Designing a minibinder against the sensor kinase YpdA

A strand lined with acidic side chains poses an awkward chemical problem. Its backbone offers hydrogen bonds to a partner, but its carboxylates are comfortable in water and costly to cover. This site on YpdA, a sensor histidine kinase from Lachnospiraceae, combined such a strand with a sheet face of mixed aromatic and charged residues.

The target sequence: MEWATDTVEIGREMEFVEAYLVLQKYRFGDRLSYDLDVEKKCLNIEIPKLSVVTFVENACIHGIENKTTQGWIFVRIYIEKEDLCIEVEDTGNGMEENEHQKLLDLMRDASIDRLKEKGRVGIINACLRLKMVTDNQVKFALESEKGVGTMVQIRIPYDRK

The starting binder, 63 residues long: HLYVNYLSPAVQADPILRDFFDLLREAARRGERTDPALERALAAQGFASRKALRRYINRVYNQ

Folding the sequences together gives this model.
């Protein structure tokens, strides 16, 4: 049986996100907090399956797993100035400046050629699928500072016809 | 809004963070737009930006 769809409604995607975070709550106990906020009008918008949970997993692996103290995961999905905005933010270890720039370049320049590079499949695949579904109109932004945390922003033109 | 959170006991004991998330929850309940509500909640607790909030969390809980 083939997987039937490339996309799911954001409401469904958030079920995957919440299930993942509940599991991480059992692993990290009192060290993990999270806050998920999705505007109601976004719930029925379709995005590539696993798009949001992939970034949440990355936030946990690189931002929270290596901490011995409190860590936060924020997910916000909303409409701003006719754009669908998806934000995944953590208070983890952050990234060195060169690593930050490398990741941002990888997200913006995701392509079939980049998928051939082993060890980067998850994030590259998510970004490539977002580019395909949006006809390359998706915009990626990344804020990161060592010792402070990371925020990934995905912005997609939204038309409510 | 679909609004769900899990706040650890340490966070619930911190009135700055507790009140910040209470403001977000109430804004979501009233159906307010996310970005202005976040800006108001940050300002109400004395944070100039989301980055300032991240710095606060790390300073208080990484010491």

Nothing was measured in a lab, and both the structures and the outcomes came from a computer model's predictions. The binder paired its first strand with the target's strand from Tyr34 to Val38 and laid helices across the neighboring sheet. Each round edited the template, meaning the best design so far.

The first round was Y6H+R50A. Binder Tyr6 paired with the backbone of target Tyr34 and packed against that residue, Lys25 and Leu32, while binder Arg50 formed a salt bridge with target Glu87. The predicted verdict was greatly reduced binding. No reliable pose emerged, and either the smaller ring or the missing charge could have been responsible.

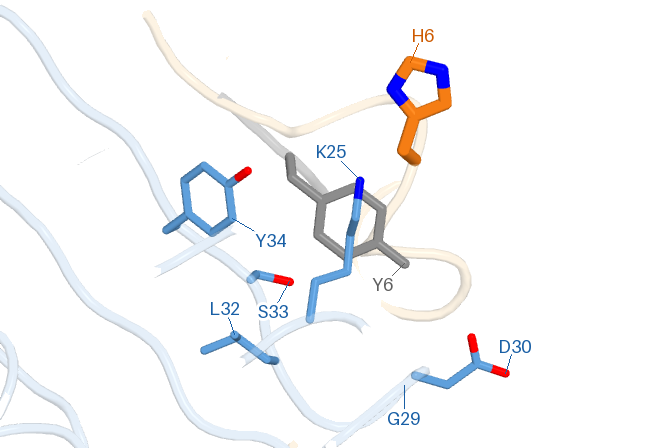
Y6H laid onto the earlier pose near target Lys25, Leu32 and Tyr34, with the old side chain gray, the new one orange and target residues blue. In every panel, a dashed line is a polar contact in that particular model; only those that persist from model to model count as bonds in the text.

Next came N5M+A10F. Binder Asn5 hydrogen-bonded to target Asp35, and binder Ala10 grazed target Gln70. In the modelled complex, this was an affinity-reducing change. The phenylalanine reached target Asp30 and Gln70, but the methionine only brushed Tyr34 and Asp35. Added packing may have been poor payment for a lost hydrogen bond.

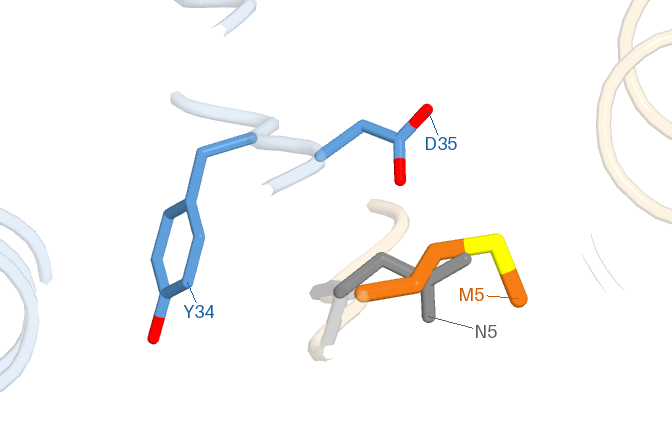
N5M beside target Tyr34 and Asp35.

Round three combined E32I+L53I+R55V. Binder Glu32 and Leu53 made only glancing contact with target Glu39 and Phe74, respectively, whereas binder Arg55 paired with target Glu145 and rested on Val148. Relative to the template, the variant was predicted to bind far worse. The model could not place it with confidence. Losing the salt bridge may have mattered, as may putting beta-branched residues into a helix.

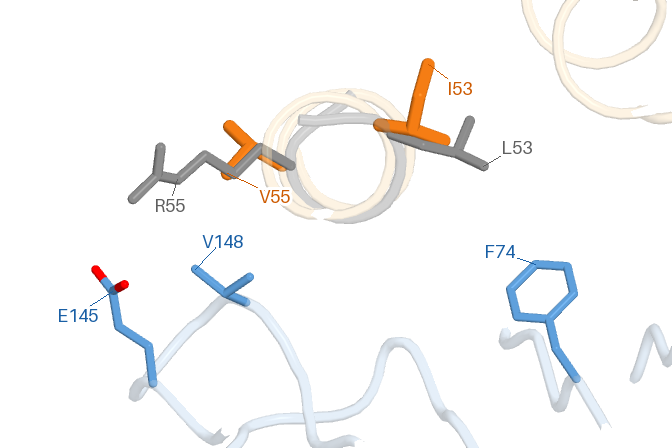
R55V and L53I with target Phe74, Glu145 and Val148.

L7K changed a binder loop leucine that lay against target Trp72. Computed affinity afterward stood far below the template's. There was no dependable pose to inspect, but this edit came alone. The tryptophan probably needed a compact hydrophobic neighbor, and a lysine there would be costly to shield from water.

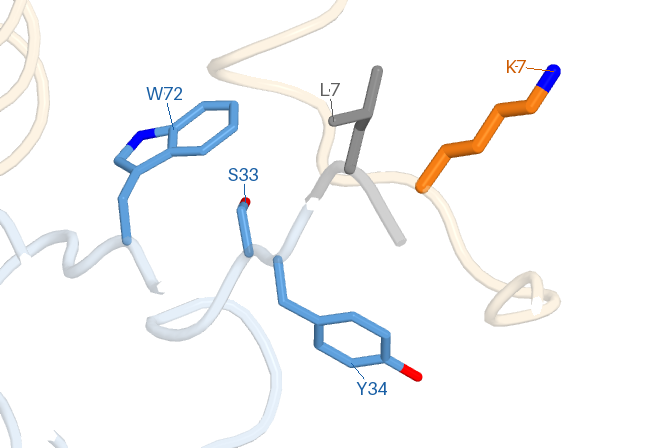
L7K laid onto the earlier pose near target Ser33, Tyr34 and Trp72.

Round five made L2V+V4A+R33Q. Binder Leu2 packed against target Met14 and Leu43, and it and binder Val4 paired with the backbones of target Val38 and Leu36. Binder Arg33 skimmed target Glu39. With these edits, predicted binding weakened sharply. No convincing complex formed. Smaller side chains may have loosened the strand, particularly since alanine favors strands less than valine does.

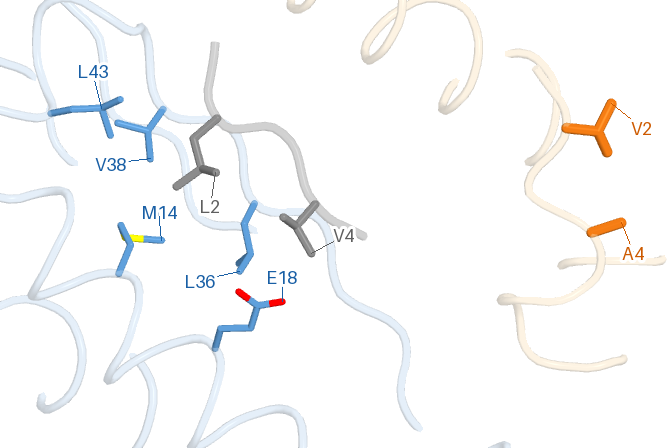
L2V and V4A laid onto the earlier pose near target Met14, Glu18, Leu36, Val38 and Leu43.

F21Y+T34I+K51E touched separate patches. Binder Phe21 sat against target Asp35, Trp72 and Phe74, binder Thr34 hydrogen-bonded to target Glu39, and binder Lys51 formed a salt bridge with target Glu145. Once edited, the binder was expected to hold the target much more loosely. Its position was uncertain. Reversing a charge beside Glu145 was one plausible cause, and crowding a hydroxyl into the aromatic patch was another.

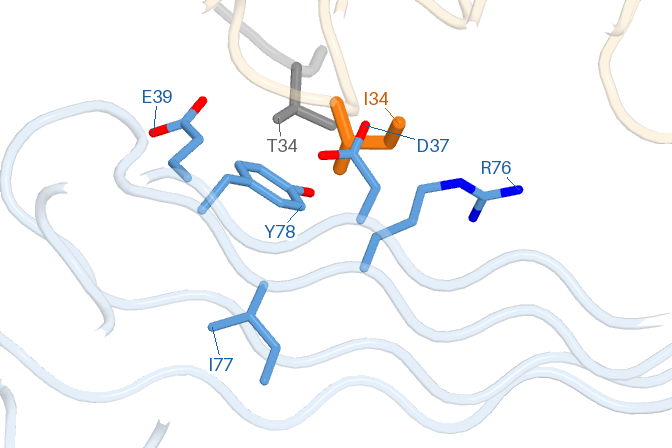
T34I laid onto the earlier pose near target Asp37, Glu39, Arg76 and Tyr78.

Round seven tried V11M+E26A. Binder Val11 packed against target Trp72, and binder Glu26 had no lasting target contact. The computed verdict was improved binding, and this became the template. The methionine now lay against target Gln70, while the alanine stayed clear of the interface. Longer reach may have helped, as may a better helix former carrying no negative charge, but the effects could not be separated.

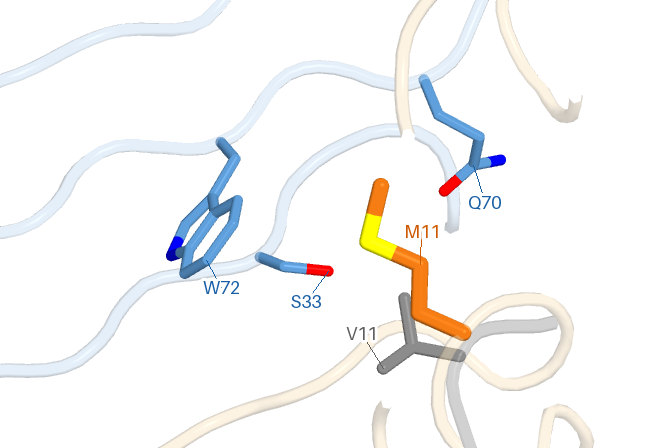
V11M with target Ser33, Gln70 and Trp72.

H1V+A28R followed. Binder His1 hydrogen-bonded to target Asp37 and leaned on Val38 and Glu39, while binder Ala28 just reached Asp37. The model treated the pair as roughly affinity-neutral, so the template stayed. The valine lost hold of the target, but the arginine formed a salt bridge with Asp37 and packed against Val38 and Glu39. One residue apparently took over the other's job.

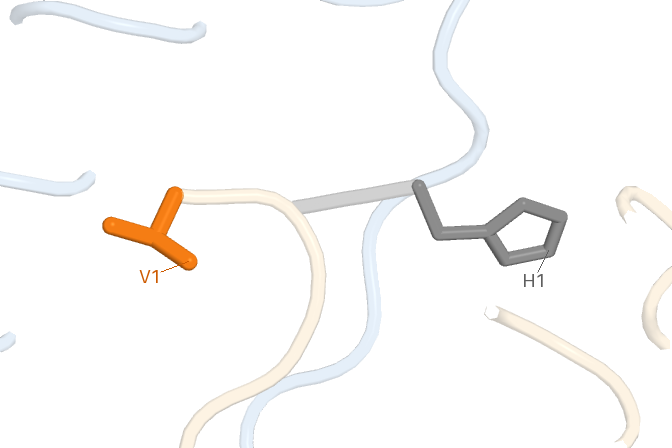
H1V with the old binder laid onto the new pose and no target residue close enough to draw.

Round nine was L2V+P9K+L24A. Binder Leu2 contacted target Val38 and Leu43, binder Pro9 contacted target Asp30, and binder Leu24 contacted target Phe74. Against the template, the prediction was for weaker binding. The valine preserved the strand contacts and the lysine's backbone hydrogen-bonded to Asp30, but the alanine no longer reached Phe74. That lost packing was a possible cause, as was removing a proline that stiffened the start of a helix.

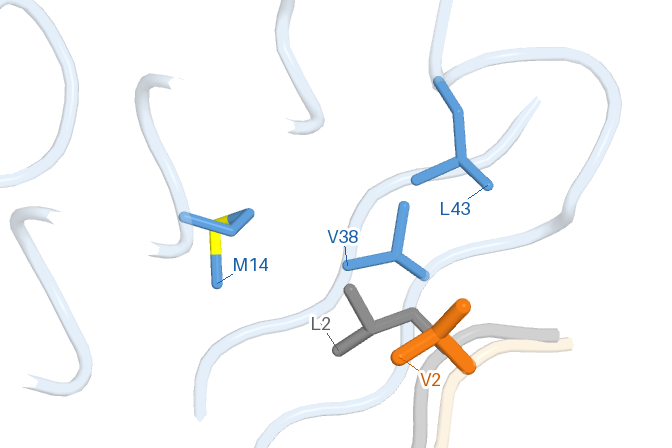
L2V with target Met14, Val38 and Leu43.

Y3N+D35E came next. Binder Tyr3 hydrogen-bonded to target Asp35 and lay across it and Asp37. The binder's own Asp35 hydrogen-bonded to target Tyr78, close to the like charge of Glu80. Predicted affinity ended up below the template's. The asparagine found hydrogen bonds to target Asp37 and the Leu36 backbone but lacked the ring's packing. The glutamate approached target Glu87 as well as Glu80, probably adding repulsion.

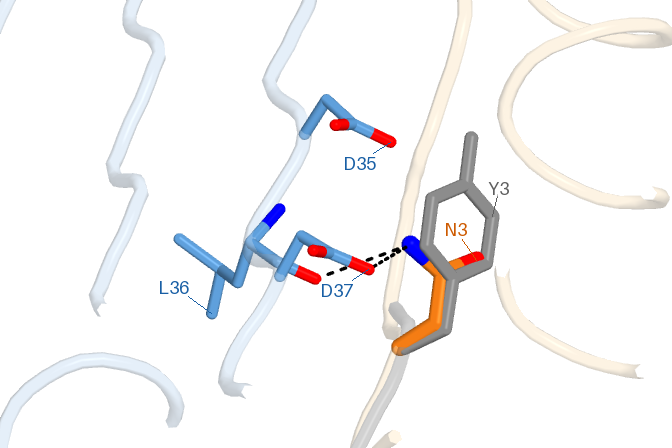
Y3N beside target Asp35, Leu36 and Asp37.

Y3E changed only that binder tyrosine, which spanned target Asp35 and Asp37. With this edit, modelled binding fell steeply. The hydrogen bond and ring packing disappeared, leaving a negative charge beside Asp37, and binder Tyr6 also lost touch with target Leu32. Repulsion probably compounded the loss of the ring.

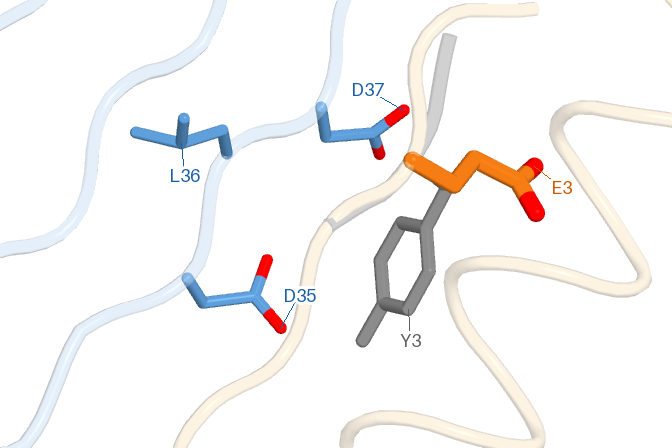
Y3E beside target Asp35, Leu36 and Asp37.

Round twelve made Y3K+R55M, replacing the same tyrosine and the binder arginine paired with target Glu145. So altered, the binder was predicted to grip more loosely. The lysine formed salt bridges with target Asp35 and Asp37, while the methionine kept contact with target Val148 but gave up Glu145. The second edit clouded the comparison, yet all the position 3 variants fit the idea that tyrosine offered something polarity alone could not.

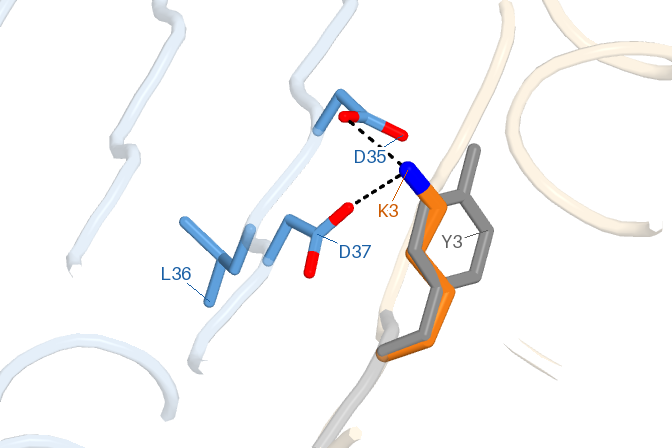
Y3K beside target Asp35, Leu36 and Asp37.

D35L replaced the binder aspartate that hydrogen-bonded to target Tyr78 near Glu80. The predicted verdict was stronger binding, and the edit entered the template. The leucine packed against both target residues. Removing repulsion while adding nonpolar contact apparently outweighed the lost hydrogen bond, consistent with the earlier setback involving glutamate here.

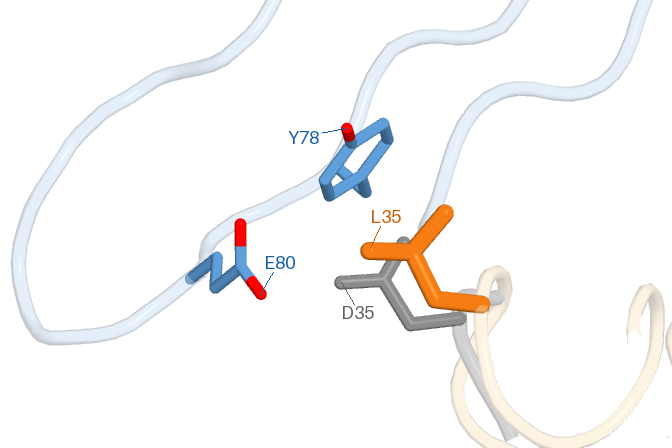
D35L with target Tyr78 and Glu80.

Round fourteen was L7K+K51H. Binder Leu7 still rested on target Trp72, and binder Lys51 paired with target Glu145. In the model, this was a strongly affinity-reducing change. No trustworthy pose remained. L7K had caused a similar result alone, so little could be learned about the histidine.

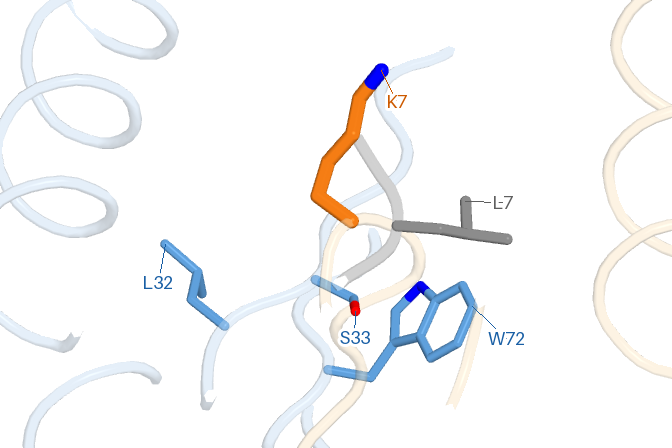
L7K laid onto the earlier pose near target Leu32, Ser33 and Trp72.

Y6F+M11Y followed. Binder Tyr6 lay among target Lys25, Leu32 and Tyr34, and binder Met11 by now touched target Gln70 and Trp72. Compared with the template, the variant was expected to bind far worse. The model found no settled arrangement. The missing hydroxyl may have mattered, or a rigid ring may not have fitted where flexible methionine did.

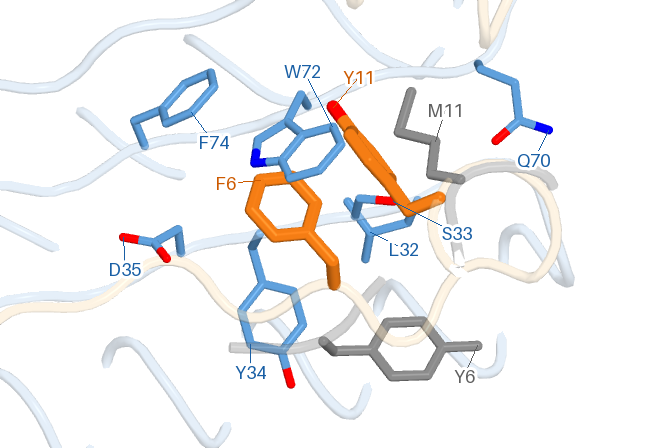
Y6F and M11Y laid onto the earlier pose near target Leu32, Tyr34, Gln70 and Trp72.

Round sixteen combined L24R+T34L+A52D. Binder Leu24 now only grazed target Asp35, binder Thr34 hydrogen-bonded to target Glu39 and touched Arg76 and Tyr78, and binder Ala52 had no stable contact. Computed affinity rose above the template's, and all three edits were carried forward. The arginine formed a salt bridge with target Asp37. The leucine kept the backbone hydrogen bond to Glu39 and extended its packing to Asp37, while the aspartate stayed off the interface. Charge pairing and fuller packing were both plausible contributors, though neither was tested alone.

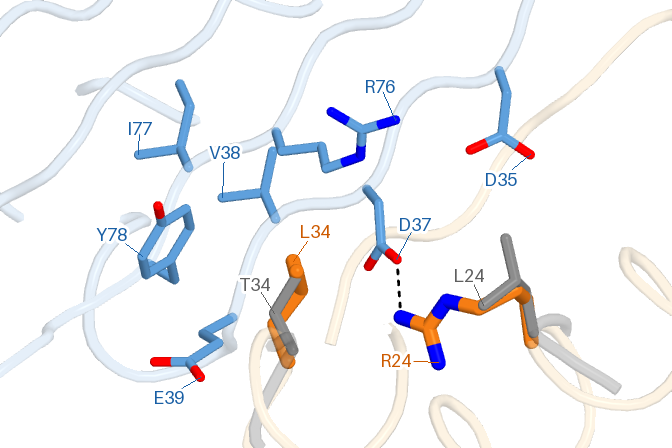
T34L and L24R with target Asp35, Asp37, Glu39, Arg76 and Tyr78.

H1R+A10Y came next. Binder His1 hydrogen-bonded to target Asp37 and the Val38 backbone and packed against Val38 and Glu39, while binder Ala10 brushed target Gln70. With this pair, predicted binding weakened. The arginine kept only a salt bridge to Asp37. The tyrosine reached target Asp30 and Gln70, but binder Ser8 lost its hydrogen bond to target Ser33. Either the histidine's varied contacts were missed or the new ring disturbed its neighbors.

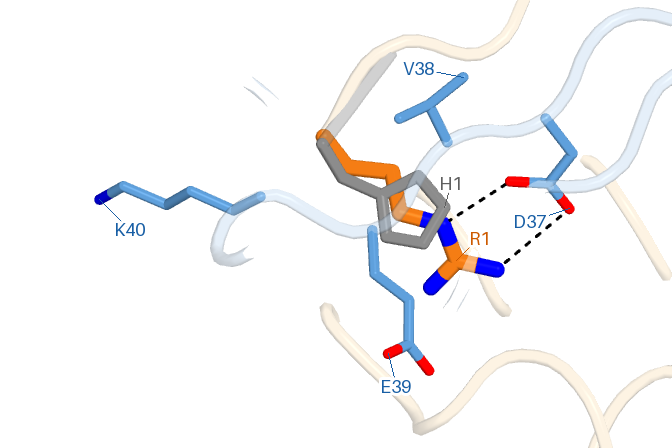
H1R with target Asp37, Val38, Glu39 and Lys40.

Round eighteen was Y6H+I57M+N58V. Binder Tyr6 sat against target Lys25, Leu32 and Tyr34, and binder Ile57 against target Trp72 and Thr91. Binder Asn58 hydrogen-bonded to target Lys67 and the backbones of Thr91 and Val148. After these edits, the modelled binder held on less tightly. The histidine retained only Tyr34, the methionine traded Thr91 for Phe74, and the valine merely packed against Val148. Reduced ring contact and lost hydrogen bonds probably both contributed.

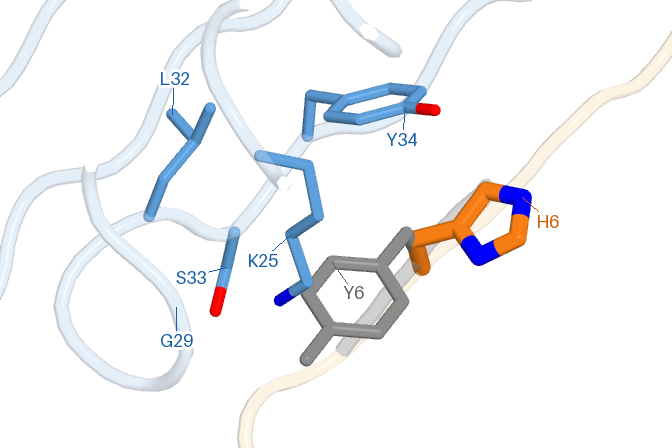
Y6H with target Lys25, Leu32 and Tyr34.

The best design came from round sixteen and carried V11M+L24R+E26A+T34L+D35L+A52D. It was predicted to bind far better than the start, with a confidently modelled interface.

Its sequence: HLYVNYLSPAMQADPILRDFFDLRRAAARRGERLLPALERALAAQGFASRKDLRRYINRVYNQ

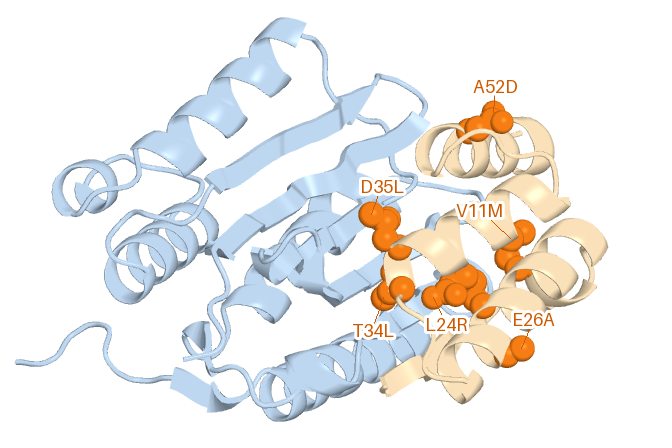
The final complex, with the target pale blue, the binder pale orange and the changed side chains as orange spheres.

For this target, the predictions favored an intact binder strand, paired through Leu2, Val4 and Tyr6, with Tyr3 and Asn5 hydrogen-bonding to target Asp35. They favored nonpolar cover for target Trp72 and Phe74, supplied by binder Leu7, Met11, Phe21 and Ile57, and leucines at binder positions 34 and 35 over target Tyr78. The preferred design also met target acids with binder Arg24, Arg50, Lys51, Arg54 and Arg55, and kept the hydrogen bonds of binder His1 and Asn58, although these positions were never tested singly.

The clearest things to avoid in the binder, by these predictions, were lysine at position 7 and acids at positions 3 and 35. With less certainty, they also argued against aromatic rings at position 10 and against replacing Tyr6.